Student: The target is the flagellar chaperone FliT from Shewanella: MHHSQINTQNVVSTLDSLNEQMNEIIRQVTTLSIDNENIDFLVLKLQEFVGQRQLLLEALVADEQFVDRDYLQLQFSLTQACTEKANVFLLDRQALLHAGSNSQRHINVYKSIDANR

The starting binder is: MEKREENVLITIAYLRFQLAIQQLAFLRIEGPGSDRYIEFPKEFNEIYGKFRDIKEEIKGPDDPEEKKEILKEIKEIKEELKEIQEEVKEER

The predicted pose of the binder on its target:
Amino acid sequence: MHHSQINTQNVVSTLDSLNEQMNEIIRQVTTLSIDNENIDFLVLKLQEFVGQRQLLLEALVADEQFVDRDYLQLQFSLTQACTEKANVFLLDRQALLHAGSNSQRHINVYKSIDANR
Amino acid sequence: MEKREENVLITIAYLRFQLAIQQLAFLRIEGPGSDRYIEFPKEFNEIYGKFRDIKEEIKGPDDPEEKKEILKEIKEIKEELKEIQEEVKEER
């Protein structure tokens, strides 16, 4: 019952709550019609939650007293899953923008740069 | 209407970049053999390769000052990723 453990439990509890809310947003963006008026608000809200999640994950990872590897692995896997969903959202929106549908090529170019090629 | 759709696209592109930076936060975890070490998938390979060199530095030294220096290198890589995100937003 020390301050360090109390802070870590607050981080874990907040991360769990953020993940639930992010999952709900992802579900809605995935199931709503592509021209739904709420999608822009949902994507902005998702961006806000990802920003909050960043600070919490950095705090959790930096805390050497936090040794729950399975939880860290879970958080990384959830981040990866959200990344995959965001990629799908991007591709769907690029396809919707008919004349400008070269965004996939733009993304691949930047992936090649990230590939250090 | 057209501007609204463009803003959604830009926001999603930035979101993708934020998530890439978020995955990199996990590379502060100690290297292979640590109780905290997690597994990274192969599609993360090129970014992981750059951070693997940083992990090798952590494994060698046990000096707290060197650990701080390695954390600075991670921050610099985060800034490079942010610069790439800005280029995507500008669209060439």

Every structure and effect on binding here comes from a computational prediction, not a measurement.

The first step makes Leu15Ile and Asp35Asn in the binder. Leu15 lies against target Leu46, Val50 and Ala86, while Asp35 grazes target Arg69. What happens?

Tutor: Predicted affinity is higher, and this becomes the template. Ile15 meets target Leu46 and Gln47, and Asn35 reaches target Val67. Either change could be responsible.

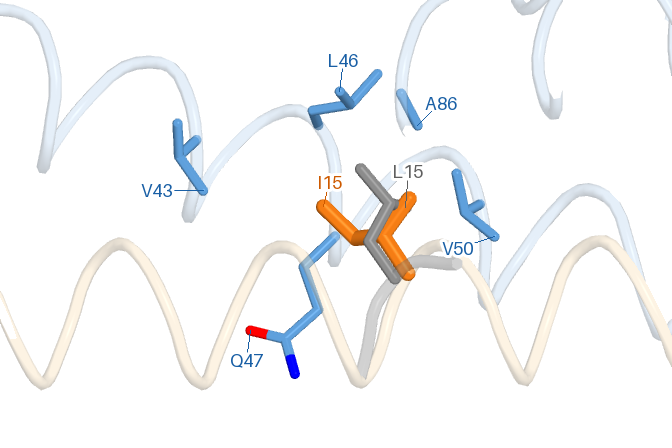
Leu15Ile near target Leu46, Gln47 and Val50, with the old side chain gray, the new one orange and target residues blue. Here and below, any dashes link polar atoms that lie close in one sampled model; the text follows the consensus of the predictions, so the two can differ.

Student: What about Leu9Ile with Gln22His? Both are in the binder's first helix, Leu9 against target Leu90, Arg93 and Gln94, and Gln22 hydrogen-bonded to target Arg53 and the Val50 backbone.

Tutor: The calculation strongly disfavors the pair. It finds no reliable binding mode, so there are no new contacts to interpret.

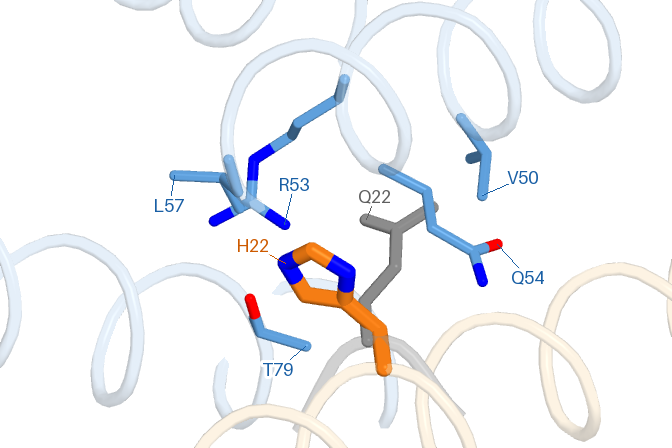
Gln22His near target Val50, Arg53 and Gln54.

Student: And Val8Gly, Ala25Leu, Phe26Leu and Phe44Asn? Val8 touches target Asp40 and Arg93, and Ala25 skims target Glu58 and Val61. Both phenylalanines contact target Phe76, with Phe26 also covering Leu57 and Leu72.

Tutor: That is a large predicted loss, with no dependable placement. Glycine may loosen the helix, and Asn44 gives up nonpolar surface, but the causes can't be separated.

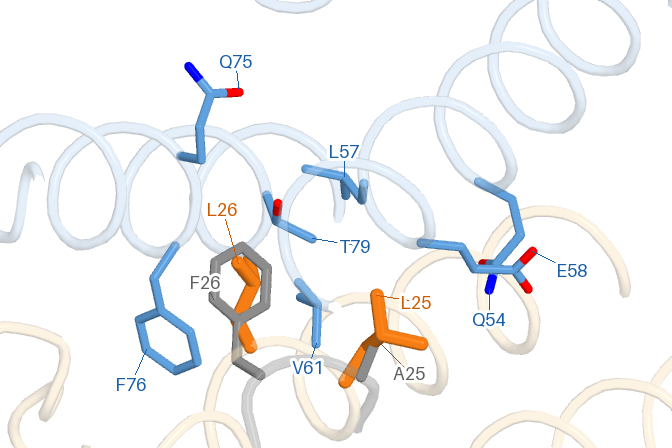
Phe26Leu and Ala25Leu near target Leu57, Val61 and Phe76.

Student: Next come Ile15Trp, Gln18Ile, Gln22Leu and Gln23Tyr. The old residues line the first helix, facing target Leu46, Val50, Arg53 and Phe76, respectively.

Tutor: They are predicted to weaken binding sharply, leaving the arrangement uncertain. Tryptophan may be too bulky, and leucine cannot make Gln22's side-chain hydrogen bonds.

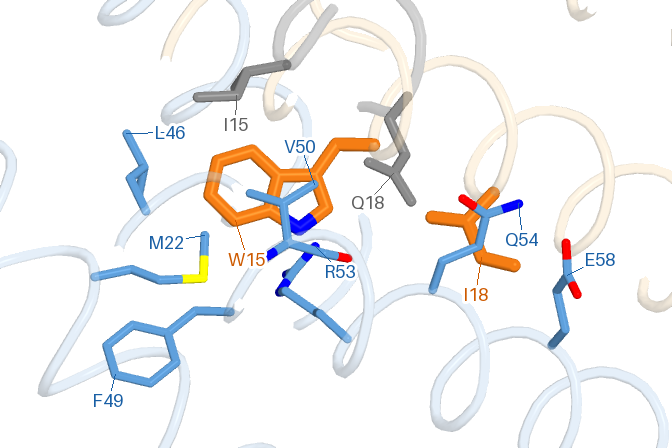
Ile15Trp and Gln18Ile near target Leu46, Val50 and Gln54.

Student: How do Ile12Leu, Arg36Met, Ile38Leu and Glu39Asn fare? Ile12 contacts target Val43, Phe89 and Leu90. In the binder's loop, Arg36 hydrogen-bonds to the target backbone at Leu60, Val61, Asp63 and Phe66, while Ile38 and Glu39 meet target Gln73.

Tutor: Predicted affinity is much lower, and no trustworthy structure emerges. One possible cause is that methionine lacks arginine's hydrogen-bond donors.

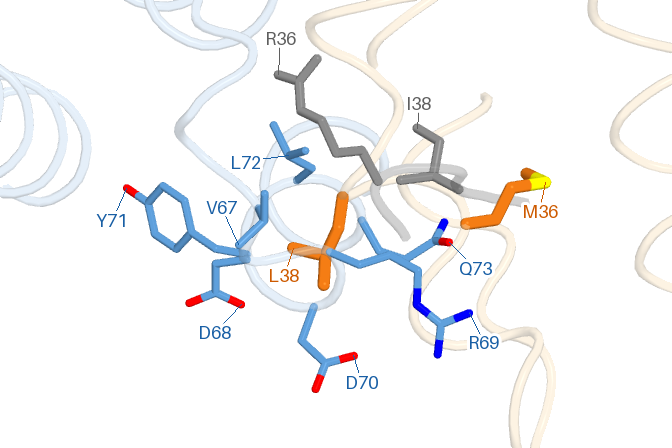
Arg36Met and Ile38Leu near target Val67, Leu72 and Gln73.

Student: What does Gln22His do alone, replacing the glutamine bonded to target Val50 and Arg53?

Tutor: It is predicted to destabilize the complex greatly, with no convincing fit. In this template, the rigid ring perhaps cannot reproduce the flexible glutamine's hydrogen bonds. That could suffice to explain the second step.

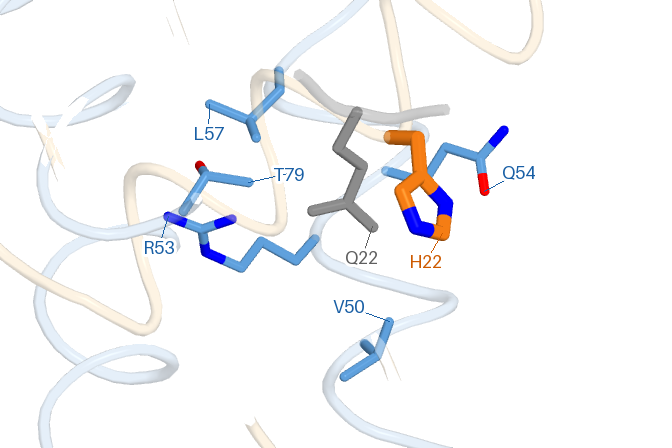
Gln22His beside target Val50, Arg53 and Leu57.

Student: Now take Val8Ile, Ala13Leu and Phe26Thr. Val8 touches target Asp40 and Arg93, Ala13 has no consistent partner, and Phe26 spans the target patch from Leu57 to Phe76.

Tutor: This is a predicted gain, and all three enter the template. The binder shifts, with Ile8 against target Arg93, Leu13 on target Leu90, and Thr26 on target Leu57 and Phe76. Binder Leu27 also reaches Phe76. Added nonpolar contact may help, and the ring at 26 appears dispensable in this combination.

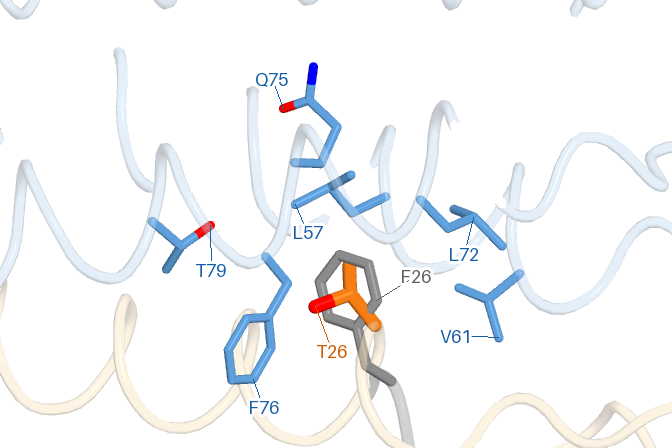
Phe26Thr near target Leu57, Leu72 and Phe76.

Student: What of Glu6Asp, Ile12Met and Gln22Lys? Glu6 has no regular contact, Ile12 rests on target Phe89 and Leu90, and Gln22 still bonds to target Val50 and Arg53.

Tutor: Predicted affinity falls steeply, and the binder's position is unresolved. Lysine would put a positive charge beside target Arg53, a plausible but unisolated cause.

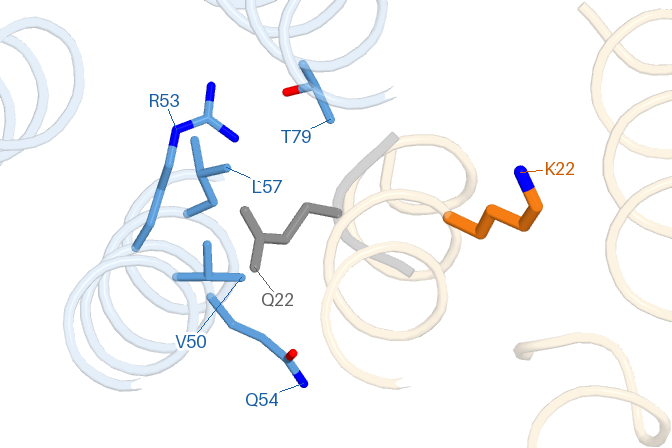
Gln22Lys near target Arg53, Gln54 and Leu57.

Student: And Thr26Ser with Arg36Met? Thr26 touches target Leu57 and Phe76, while Arg36 bonds to the target backbone at Val61, Asp63 and Phe66.

Tutor: The calculation disfavors them. Ser26, a methyl group smaller, keeps only Phe76, and Met36 makes no lasting contact. Either loss could matter.

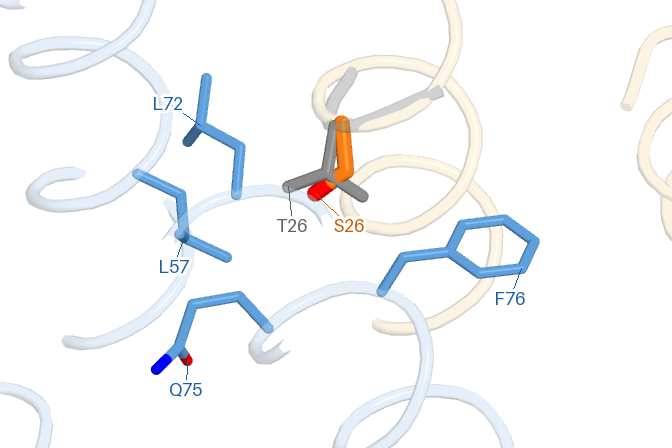
Thr26Ser near target Leu57 and Phe76.

Student: Then come Arg16Lys, Arg36Lys and Lys78Ile. Arg16 hydrogen-bonds to target Asn87, Arg36 to that same backbone, and Lys78, in the third helix, to target Gln94.

Tutor: They are predicted to weaken binding. Lys16 keeps its bond, but Lys36 and Ile78 disengage. Positive charge alone seems insufficient at 36, where arginine's broad tip can bridge backbone carbonyls.

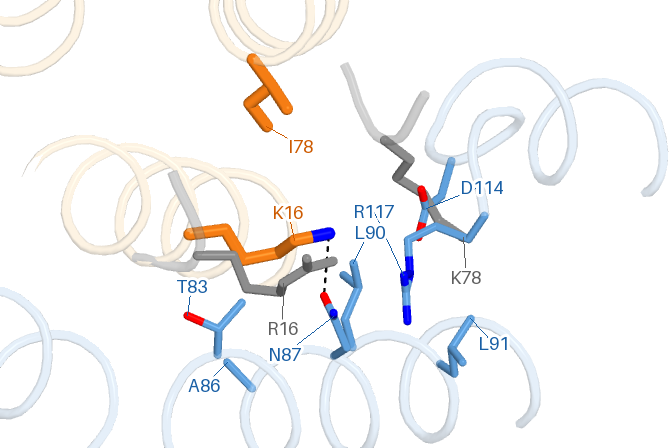
Arg16Lys and Lys78Ile near target Asn87 and Leu90.

Student: What about Leu19Arg and Gln22Ile? Leu19 sits among target Val50, Thr79, Cys82 and Thr83, near Gln22's bonds to target Val50 and Arg53.

Tutor: The predicted loss is large, and the binder docks differently. Arg19 bonds to target Gln80, while Ile22 meets target Leu57, Gln75 and Phe76. Leucine's largely nonpolar site probably suits a charge poorly, and the bonds at 22 are gone too.

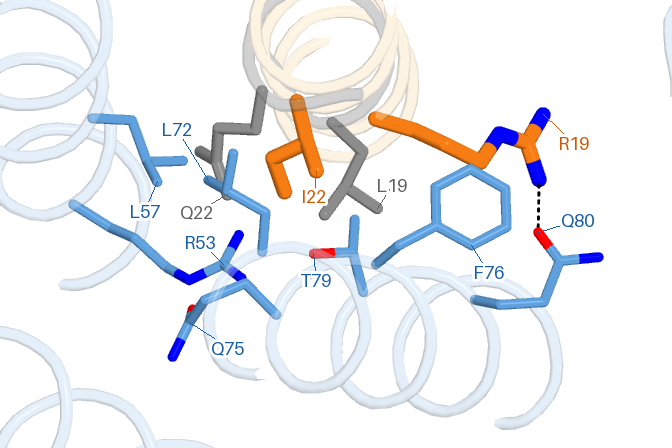
Gln22Ile and Leu19Arg near target Arg53, Phe76 and Gln80, with the old binder overlaid.

Student: And Glu30Leu, at a loop position with no consistent target contact?

Tutor: Predicted affinity is essentially unchanged, so the template stays. Leu30 reaches target Arg69, Leu72, Gln73 and Phe76, but binder Thr26 loses target Leu57, possibly offsetting that.

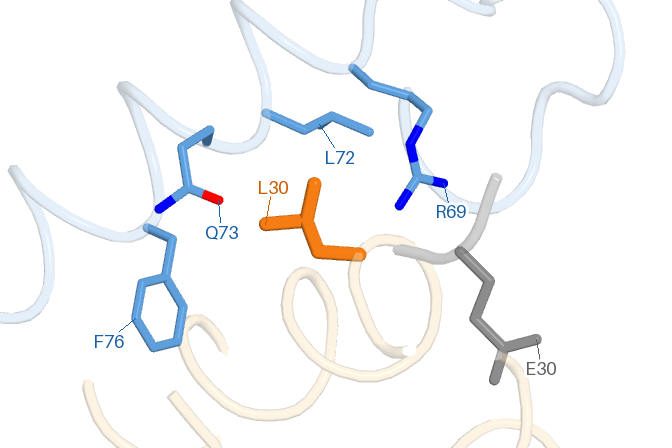
Glu30Leu near target Arg69, Leu72 and Phe76, with the old binder overlaid.

Student: How about Ile8Phe, Leu27Phe and Lys67Arg? Ile8 touches target Arg93, Leu27 touches target Phe76, and Lys67 brushes target Ser101.

Tutor: These are strongly disfavored by the calculation. Phe8 adds target Ile39, Val43 and Phe89, Phe27 stays on Phe76, and Arg67 has no partner. Binder Arg4 loses its hold on target Asn36 and Asp40, so the added bulk may displace the helix's start.

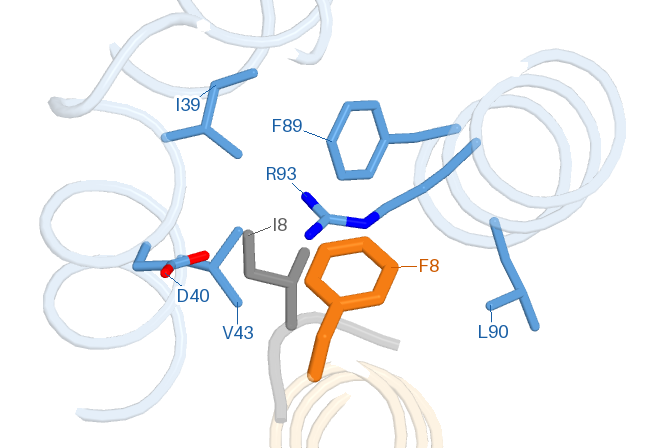
Ile8Phe near target Val43, Phe89 and Arg93.

Student: What happens with Ala25Glu and Lys67Ala? The old residues only graze target Val61 and Ser101, respectively.

Tutor: They are predicted to destabilize the complex severely. Glu25 lands near target Glu58, and Ala67 makes no steady contact. The binder shifts, and its Gln18 loses a bond to target Gln54. Repulsion between the glutamates is a likely contributor.

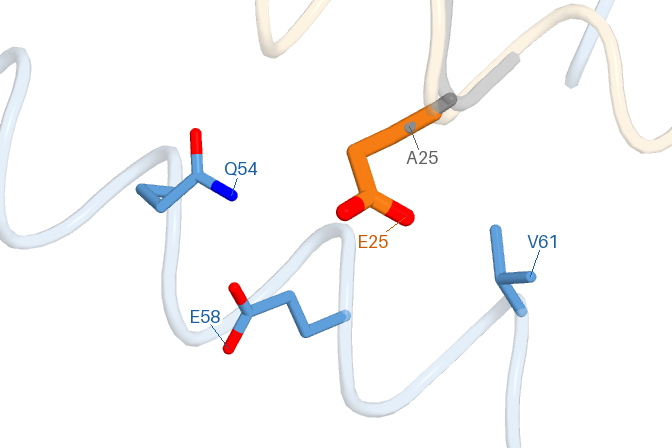
Ala25Glu near target Glu58 and Val61.

Student: And Gln85Ile, where a third-helix glutamine just reaches target Thr83?

Tutor: Predicted affinity is lower. Ile85 finds no partner, and binder Arg92 leaves target Phe76. The contacts say little about why.

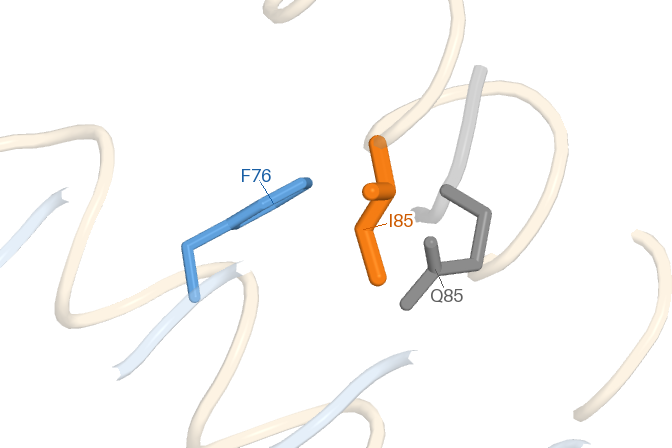
Gln85Ile with target Phe76, and the old binder overlaid.

Student: What about Ile21Met and Gln23Ile? Ile21 skims target Gln54 and Glu58, while Gln23 lies against target Phe76 and Gln80.

Tutor: The result is a predicted loss. Met21 settles against Gln54, and Ile23 adds target Thr79, but binder Gln18 loses its bond to Gln54. The new packing may not repay lost polar interactions.

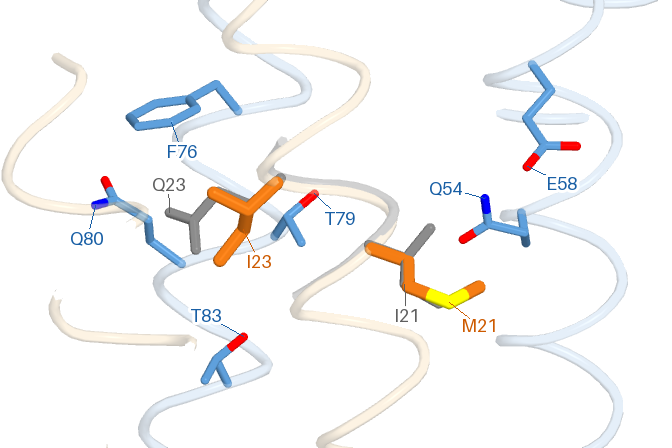
Gln23Ile and Ile21Met near target Gln54, Phe76 and Gln80.

Student: What does Leu9Ile do alone? Leu9 now touches target Leu90 and Gln94.

Tutor: It is predicted to strengthen binding and joins the template. Ile9 keeps both contacts and adds target Arg93 and Leu97, while binder Ile12 gains target Ala86. With size and polarity unchanged, the branched shape presumably fits this surface better.

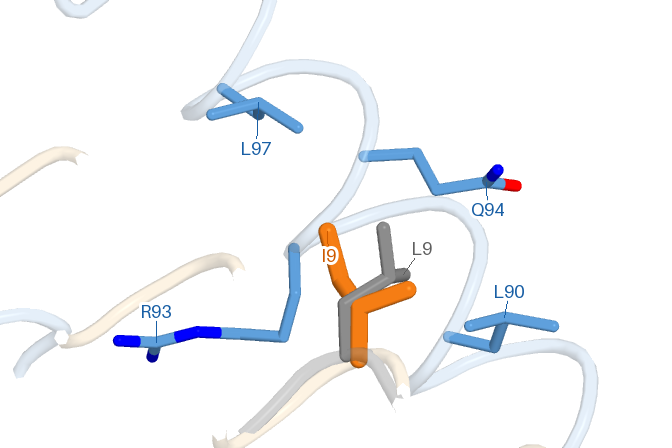
Leu9Ile near target Leu90, Arg93, Gln94 and Leu97.

Student: And Arg16Met, Ile21Gln, Gln22His and Ala25Ile? Arg16 bonds to target Asn87, and Gln22 to target Val50 and Arg53. Ile21 brushes target Gln54 and Glu58, and Ala25 brushes target Val61.

Tutor: The calculation favors the set, which becomes the template. Met16 lies on target Ala86 and Asn87, Gln21 stays peripheral, and Ile25 covers target Leu57, Glu58 and Val61. His22 keeps glutamine's bonding partners and adds the target Gln54 backbone. Histidine alone was a large predicted loss earlier, so its fit seems to depend on the surrounding changes.

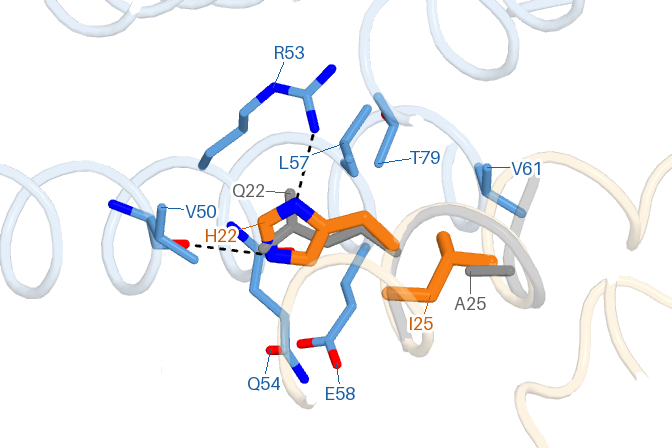
Gln22His and Ala25Ile near target Arg53, Gln54, Leu57 and Val61.

Student: Which design comes out best overall?

Tutor: That last one, with a confidently modelled interface and much higher predicted affinity than the start: MEKREENIIITILYIMFQLAQHQLITLRIEGPGSNRYIEFPKEFNEIYGKFRDIKEEIKGPDDPEEKKEILKEIKEIKEELKEIQEEVKEER

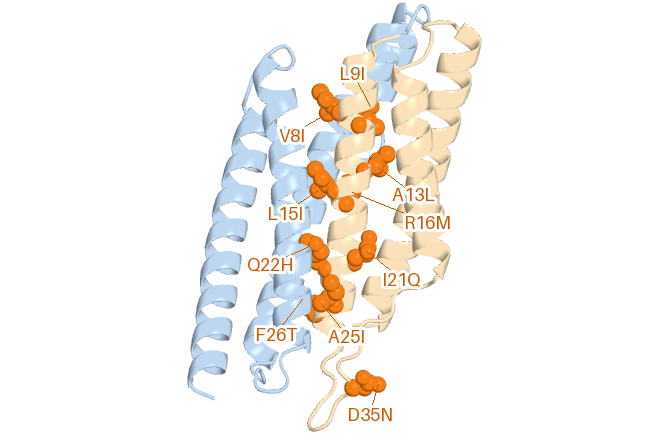
The final complex, with the target pale blue, the binder pale orange and side chains that differ from the start as orange spheres.

Student: So what does this target want from a binder?

Tutor: The predictions favor a long helix with medium-sized nonpolar side chains. Isoleucines at binder positions 8, 9 and 12 cover the target around Phe89, Leu90 and Arg93, joined by Leu13. Ile15 and Leu19 face target Leu46 and Val50, and Ile25, Thr26 and Leu27 span target Leu57 to Phe76.

They also favor hydrogen bonding at binder position 22, from glutamine or, in the final setting, histidine, and an arginine at 36 to grip the target backbone. Binder Gln18, Gln23 and Lys78 bond to target Gln54, Gln80 and Gln94.

Changes to avoid include large rings at 8 or 15, a charge at 19, lysine or aliphatic residues at 22, an acid at 25 and replacing Arg36. Each appears only alongside other changes, so these warnings are inferences. Extra contacts alone do not guarantee a predicted gain.